The target is a response regulatory domain-containing protein from unclassified Candidatus Rokubacteria.

Target sequence: MAPLVLIVEDIEDNLILIKNLLELADFRVVEARDGREALAQAQAHHPDLILLDMSLPEIDGWTVARTLRQLPDFRSTRIVALTAHAMHGDREKTLEAGCDEFMTKPIDVPSFVPAVTKILEGQRG

Starting minibinder, 65 residues: PLPALDALFYRFREAKEAGESKARLEHYKDNFEYYADLLEAKGYDVTESREALEYMKEAIREYPN

All structures and binding effects described here were computed rather than measured.

The first variant carried A4V in helix 1 of the binder, where the alanine lay against target L17 and N20. With A4V in place, the target was predicted to be engaged worse than by the starting design. The valine variant could not be placed reliably on the target, perhaps because a branched side chain needed more room than the alanine's methyl group. The starting design remained the parent, the best design so far and the basis for the next variant.

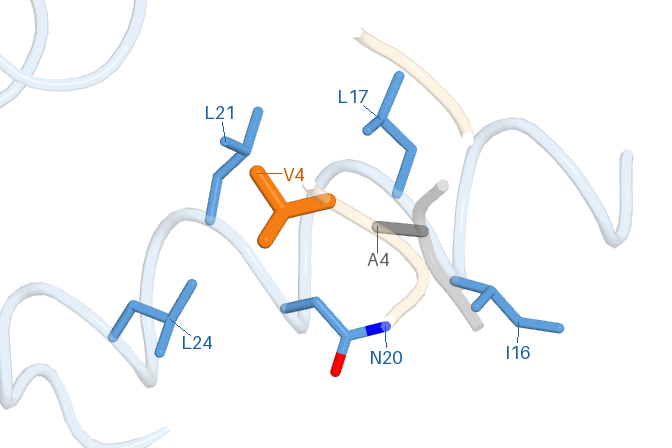
A4V beside target I16, L17, N20, L21 and L24, with the old side chain in gray, the new one in orange and target residues in blue. These views use one predicted model apiece and draw its polar contacts as dashes; a bond that most other predictions lack is treated as absent in the text.

P3Q changed a helix 1 proline that only grazed target I16 and N20. In this variant, predicted recognition of the target was about equal to the parent's. The glutamine brushed I16, binder H27 moved its hydrogen bond from the backbone of target I107 to D108, and binder L39 eased away from target L24. The glutamine apparently added little at this edge, and the proline was kept.

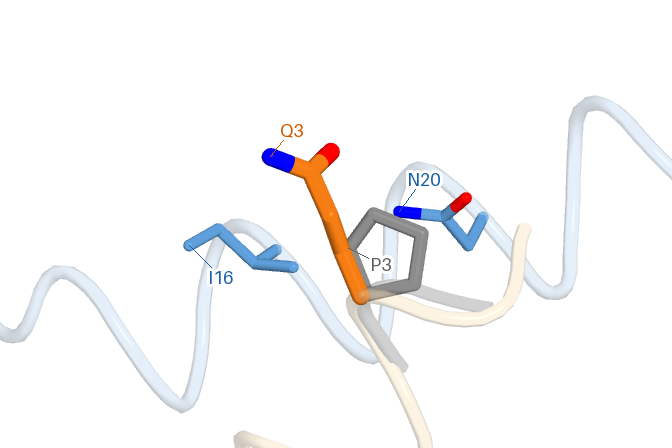
P3Q with target I16 and N20.

In helix 2, N31S shortened an asparagine that hydrogen-bonded to the backbone of target I107 and V109 and also rested against V109. The prediction marked it as probably a worse binder than the parent. No dependable bound arrangement emerged. The asparagine's amide seemed well matched to that backbone in reach and polarity, and serine may have been too short to substitute. N31 stayed.

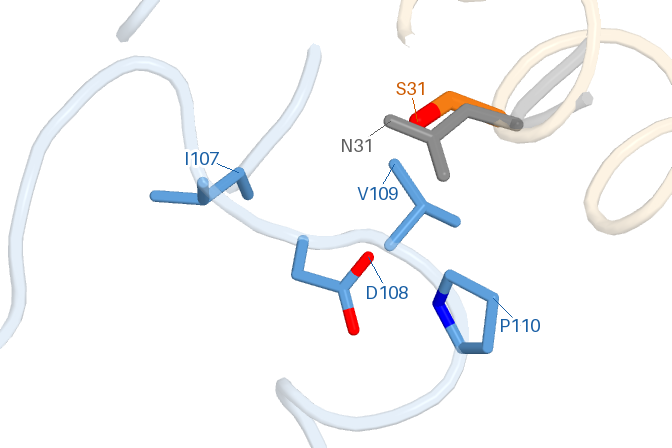
N31S with target I107, D108, V109 and P110.

L2F put an aromatic ring in the binder's N-terminal loop, where the leucine had no lasting contact with the target. Placed in the parent, it seemed inconsequential for predicted binding. The phenylalanine found no steady partner either, so its extra hydrophobic surface presumably went unused, and it was not carried forward.

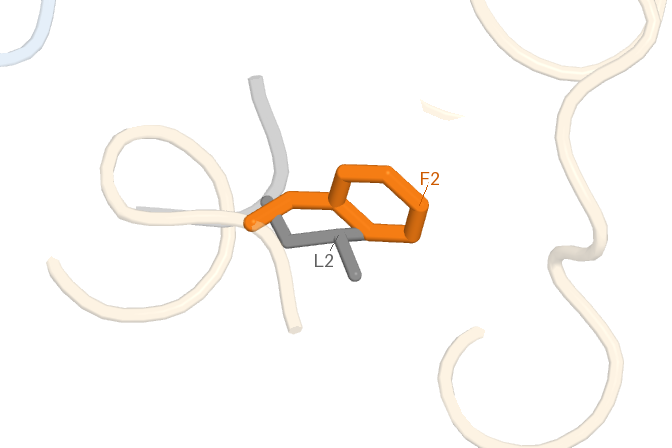
L2F, with no target residue near enough to be drawn.

The next variant combined P1T, at a loop proline without a stable target contact, and L38M, at a helix 2 leucine that leaned on target L24. With the pair, computed affinity fell. The complex was too uncertain for its contacts to be read. A flexible methionine might have fitted L24 less snugly, but its effect could not be separated from the threonine's. Both were dropped.

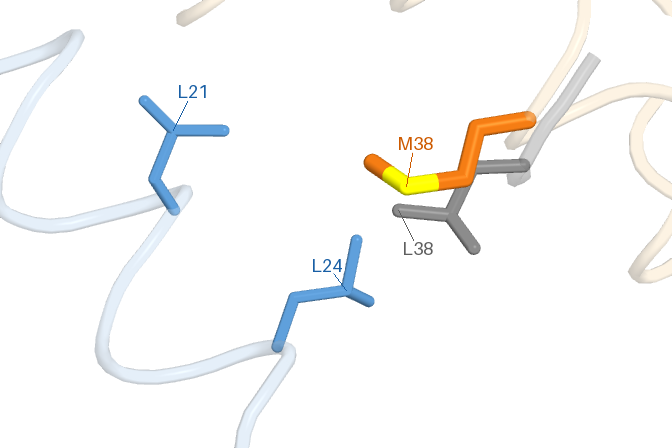
L38M with target L21 and L24.

A7K and H27I altered both contact helices at once. Binder A7 sat against target D13, while binder H27 lay on target P106 and hydrogen-bonded to the backbone of I107. Predicted affinity decreased sharply relative to the parent, and no convincing complex was found. Isoleucine has no side-chain group to make the histidine's hydrogen bond, and lysine may have crowded the target helix. Either could have been responsible, and neither was kept.

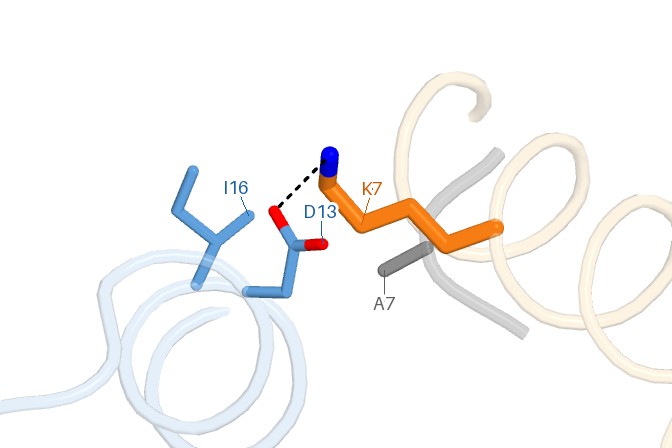
A7K with target D13 and I16.

R11L replaced a helix 1 arginine that made only glancing contact with target D13 and N14. With leucine there, the modelled binder engaged the target far better than the parent did. L11 settled against both residues, binder A7 gained contact with target I16, and binder H27 switched its hydrogen bond from the target's I107 backbone to D108. An arginine near an aspartate looks attractive, but this one had formed no salt bridge, and a shorter nonpolar side chain probably covered the surface more closely. This variant became the parent.

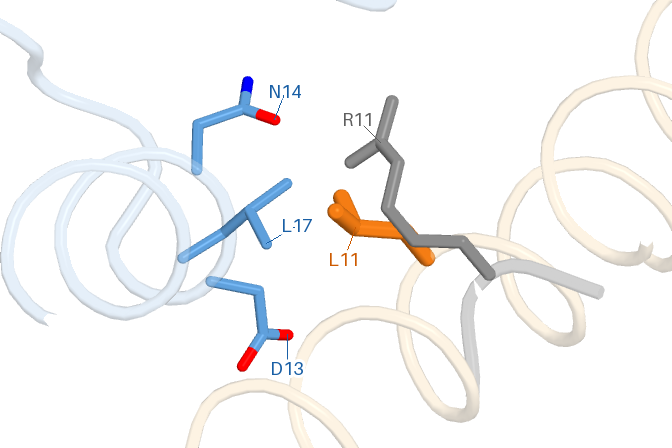
R11L with target D13, N14 and L17.

L39Y enlarged a helix 2 leucine that, in the new parent, just skimmed target L24. Predicted recognition in this variant was far poorer than in the parent. It had no reliable placement, so contacts could not explain the loss, though the bulky ring may have disturbed the binder's own packing or its approach to L24. The leucine was retained.

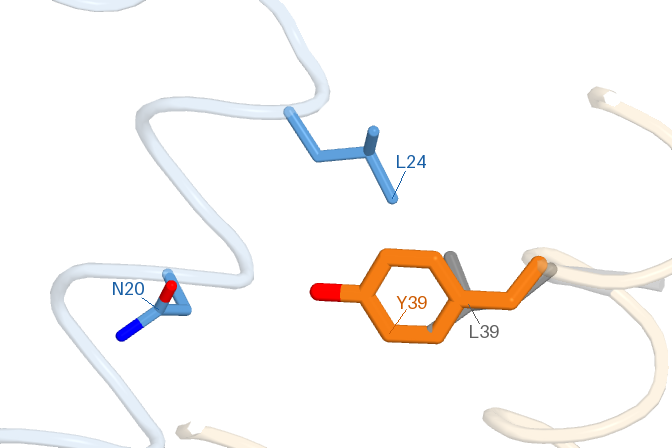
L39Y with target N20 and L24.

Y34W exchanged one aromatic residue for another in helix 2, where the tyrosine lay across target V109 and P110. The replacement appeared strongly favorable to computed binding. Tryptophan covered the same residues, and binder L8 now reached V109 as well. Binder H27 returned its hydrogen bond from target D108 to the I107 backbone, while binder N31 lost its bond to that backbone and binder K42 left target L24. The broader indole likely buried the nonpolar valine and proline more fully. Y34W joined R11L in the parent.

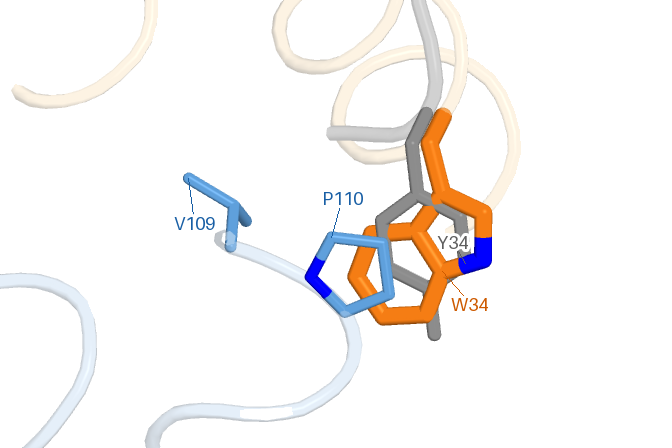
Y34W with target V109 and P110.

A7N and L8Q introduced neighboring amides into helix 1. The alanine had touched target D13, I16 and L17, and the leucine had bridged target L17 and V109. With both replacements, predicted affinity fell steeply, and the binder found no well-defined seat. Burying polar groups against a largely hydrophobic patch costs them their bonds to water, which was a plausible cause, although the share of each replacement was unknown. The parent was unchanged.

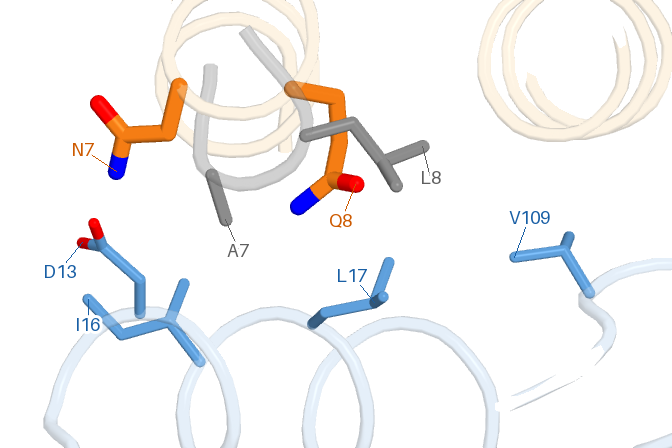
A7N and L8Q with target D13, I16, L17 and V109.

P1Q and Y10N came together, the first at the loop proline that by now lightly brushed target N20 and L24, the second at a helix 1 tyrosine that scarcely reached target D13. Modelled affinity increased relative to the parent. Q1 had no settled contact, whereas N10 sat against D13 and hydrogen-bonded to it. Binder K42 regained target L24, and binder A4 lost target L17. An amide donating to the aspartate was the most visible explanation, but no variant isolated it. Both replacements passed into the parent.

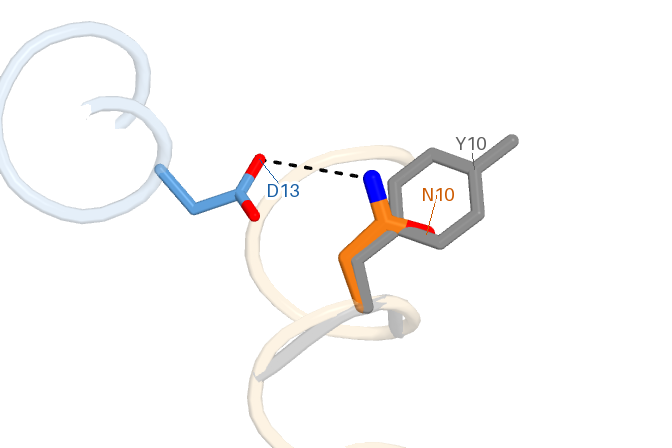
Y10N with target D13.

L11F placed a ring at binder position 11, where the leucine was now resting against target D13. With L11F in place, the target was expected to be engaged worse than by the parent. Phenylalanine touched both D13 and N14, binder A4 picked up target L17 and N20, and binder L38 met target L24. However, binder A7 lost target I16 and L17, and binder P3 lost target N20. The larger residue may have shifted helix 1 out of its close fit around A7. L11 was kept.

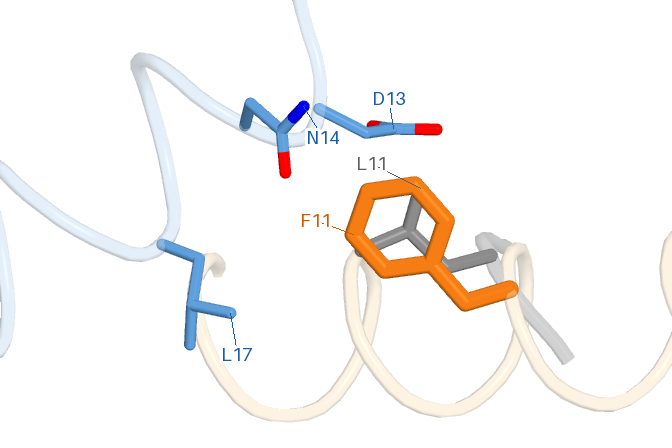
L11F with target D13, N14 and L17.

P3Y replaced the proline at the start of helix 1, which in this parent sat against target N20. The variant's computed recognition of the target was far poorer than the parent's. Tyrosine only skirted target I16 and N20, although binder Q1 reached target L24, binder A4 met N20, and binder H27 added a hydrogen bond to the target's P106 backbone. These contacts did not explain so large a loss. Since glutamine had been tolerated in an earlier parent, the ring's bulk may have mattered more than the removal of proline. P3 stayed.

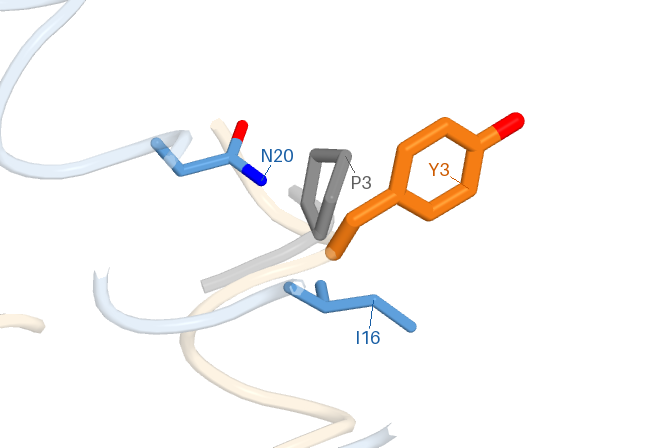
P3Y with target I16 and N20.

N31M removed the helix 2 amide that still touched target V109 and hydrogen-bonded to its backbone. By the prediction, this was probably a worse binder. Methionine lay against target D108 and V109 without that hydrogen bond, and binder H27 lost both its contact with target P106 and its bond to the I107 backbone. Together with the serine result, this suggested that the position needed a polar group at the asparagine's reach. The parent was retained.

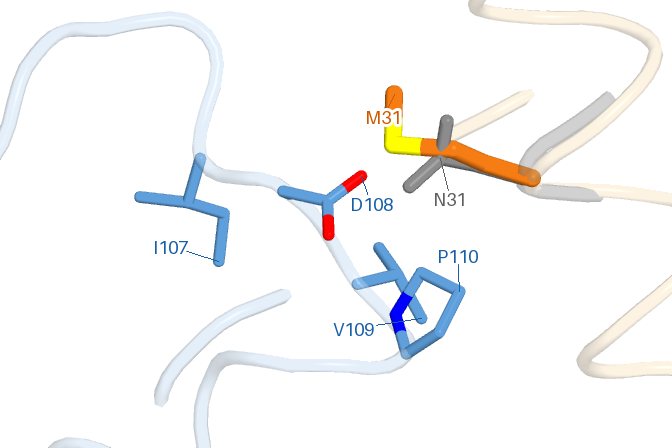
N31M with target I107, D108, V109 and P110.

A7R, made on its own, put a long, positive side chain where the helix 1 alanine nestled among target D13, I16 and L17. In the parent, it seemed highly unfavorable to predicted binding. Arginine kept those contacts and even formed a salt bridge with D13, but binder N10 lost its hydrogen bond to the same aspartate. The arginine probably competed with N10 and crowded a spot suited to a methyl group, costs that the salt bridge did not appear to repay. The alanine remained.

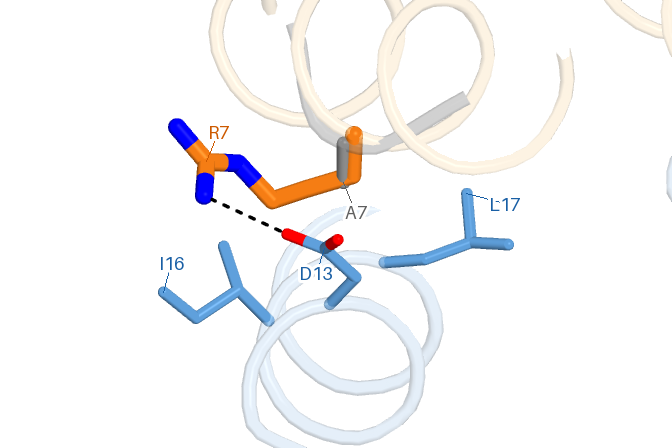
A7R with target D13, I16 and L17.

L11I and K42L changed the helix 1 leucine lying on target D13 and the helix 2 lysine lying on target L24. With the two together, computed affinity dropped a long way. Each new residue kept its predecessor's partner, but binder P3, A7 and L8 lost target N20, L17 and V109, respectively. Meanwhile binder A4 gained N20, binder H27 met target D108, and binder N31 bonded again to the target's I107 backbone. Isoleucine's branch near the main chain may have reseated helix 1, though K42L could equally have contributed. Neither was adopted.

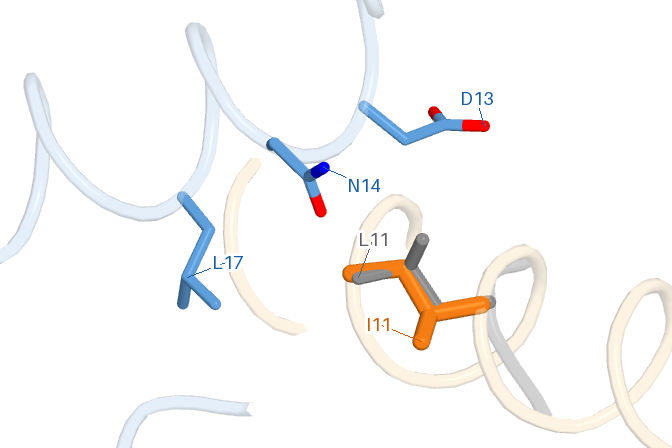
L11I with target D13, N14 and L17.

E14Q neutralized a helix 1 glutamate whose negative charge sat close to that of target D13. The variant's predicted affinity roughly matched the parent's. Glutamine removed the like-charge pairing and hydrogen-bonded to D13, so the contacts alone would have suggested a gain. Perhaps water had already screened the repulsion and competed with the new bond. The parent kept E14.

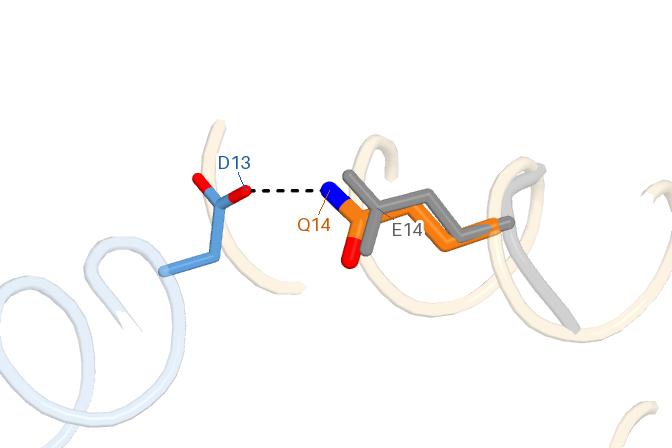
E14Q with target D13.

L8I changed only the branching of the helix 1 leucine that spanned target L17 and V109. With isoleucine in place, the target was engaged less well than by the parent, according to the prediction. I8 held L17 but no longer reached V109. Binder A4 took over target N20 from binder P3, binder H27 touched target D108, and binder N31 bonded to the target's I107 backbone. Leucine's shape seemed necessary to bridge the two hydrophobic residues, and it was kept.

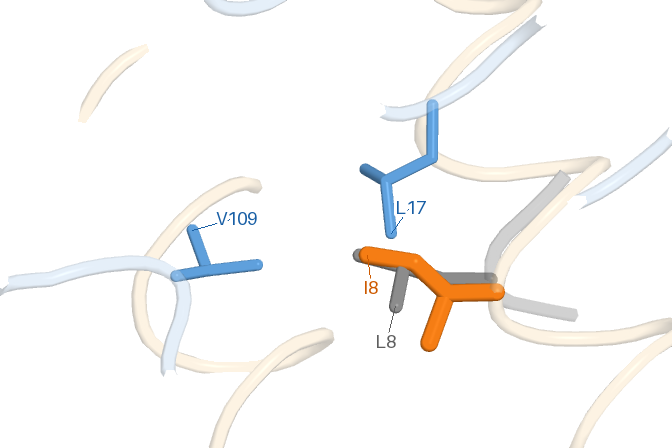
L8I with target L17 and V109.

The best design overall carried P1Q, Y10N, R11L and Y34W. It was predicted to bind far better than the starting design, with a confidently modelled interface.

Final sequence: QLPALDALFNLFREAKEAGESKARLEHYKDNFEWYADLLEAKGYDVTESREALEYMKEAIREYPN

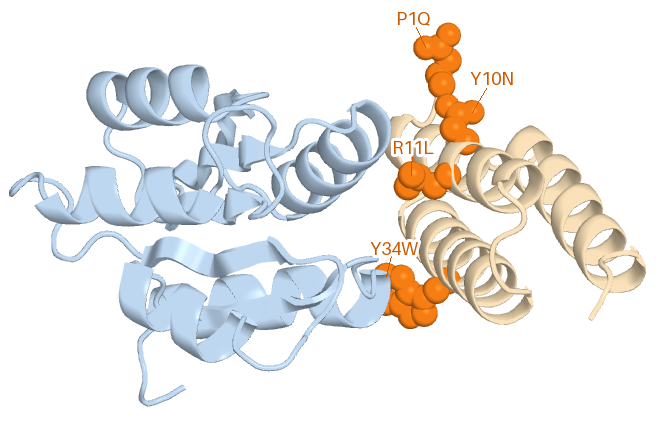
The whole final complex, with the target in pale blue, the binder in pale orange and the side chains that differ from the start as orange spheres.

The predictions favored a binder whose first helix fitted closely against target D13, I16 and L17. That meant a small alanine at binder position 7, a leucine at 8 bridging target L17 and V109, and a leucine at 11 in preference to arginine or phenylalanine. Binder P3 rested on target N20, and an asparagine at 10 supplied a hydrogen bond to target D13, though its benefit was seen only alongside P1Q. On helix 2, the predictions favored a broad tryptophan at 34 over target V109 and P110, and an asparagine at 31 to bond with the V109 backbone. The best design also kept binder H27 bonded to the target's I107 backbone, binder R24 and Y28 on target P106, binder Y35 on target L21, L24 and V109, and binder K42 on L24, none of them varied alone.

The predictions argued against added bulk at binder positions 4, 7 and 39, aromatic rings at 3 and 11, isoleucine at 8, paired amides at 7 and 8, and loss of the amide at 31. Improving the charge match with target D13 brought no predicted gain by itself. The largest computed gains came from hydrophobic side chains of suitable size and shape at positions that already faced the target.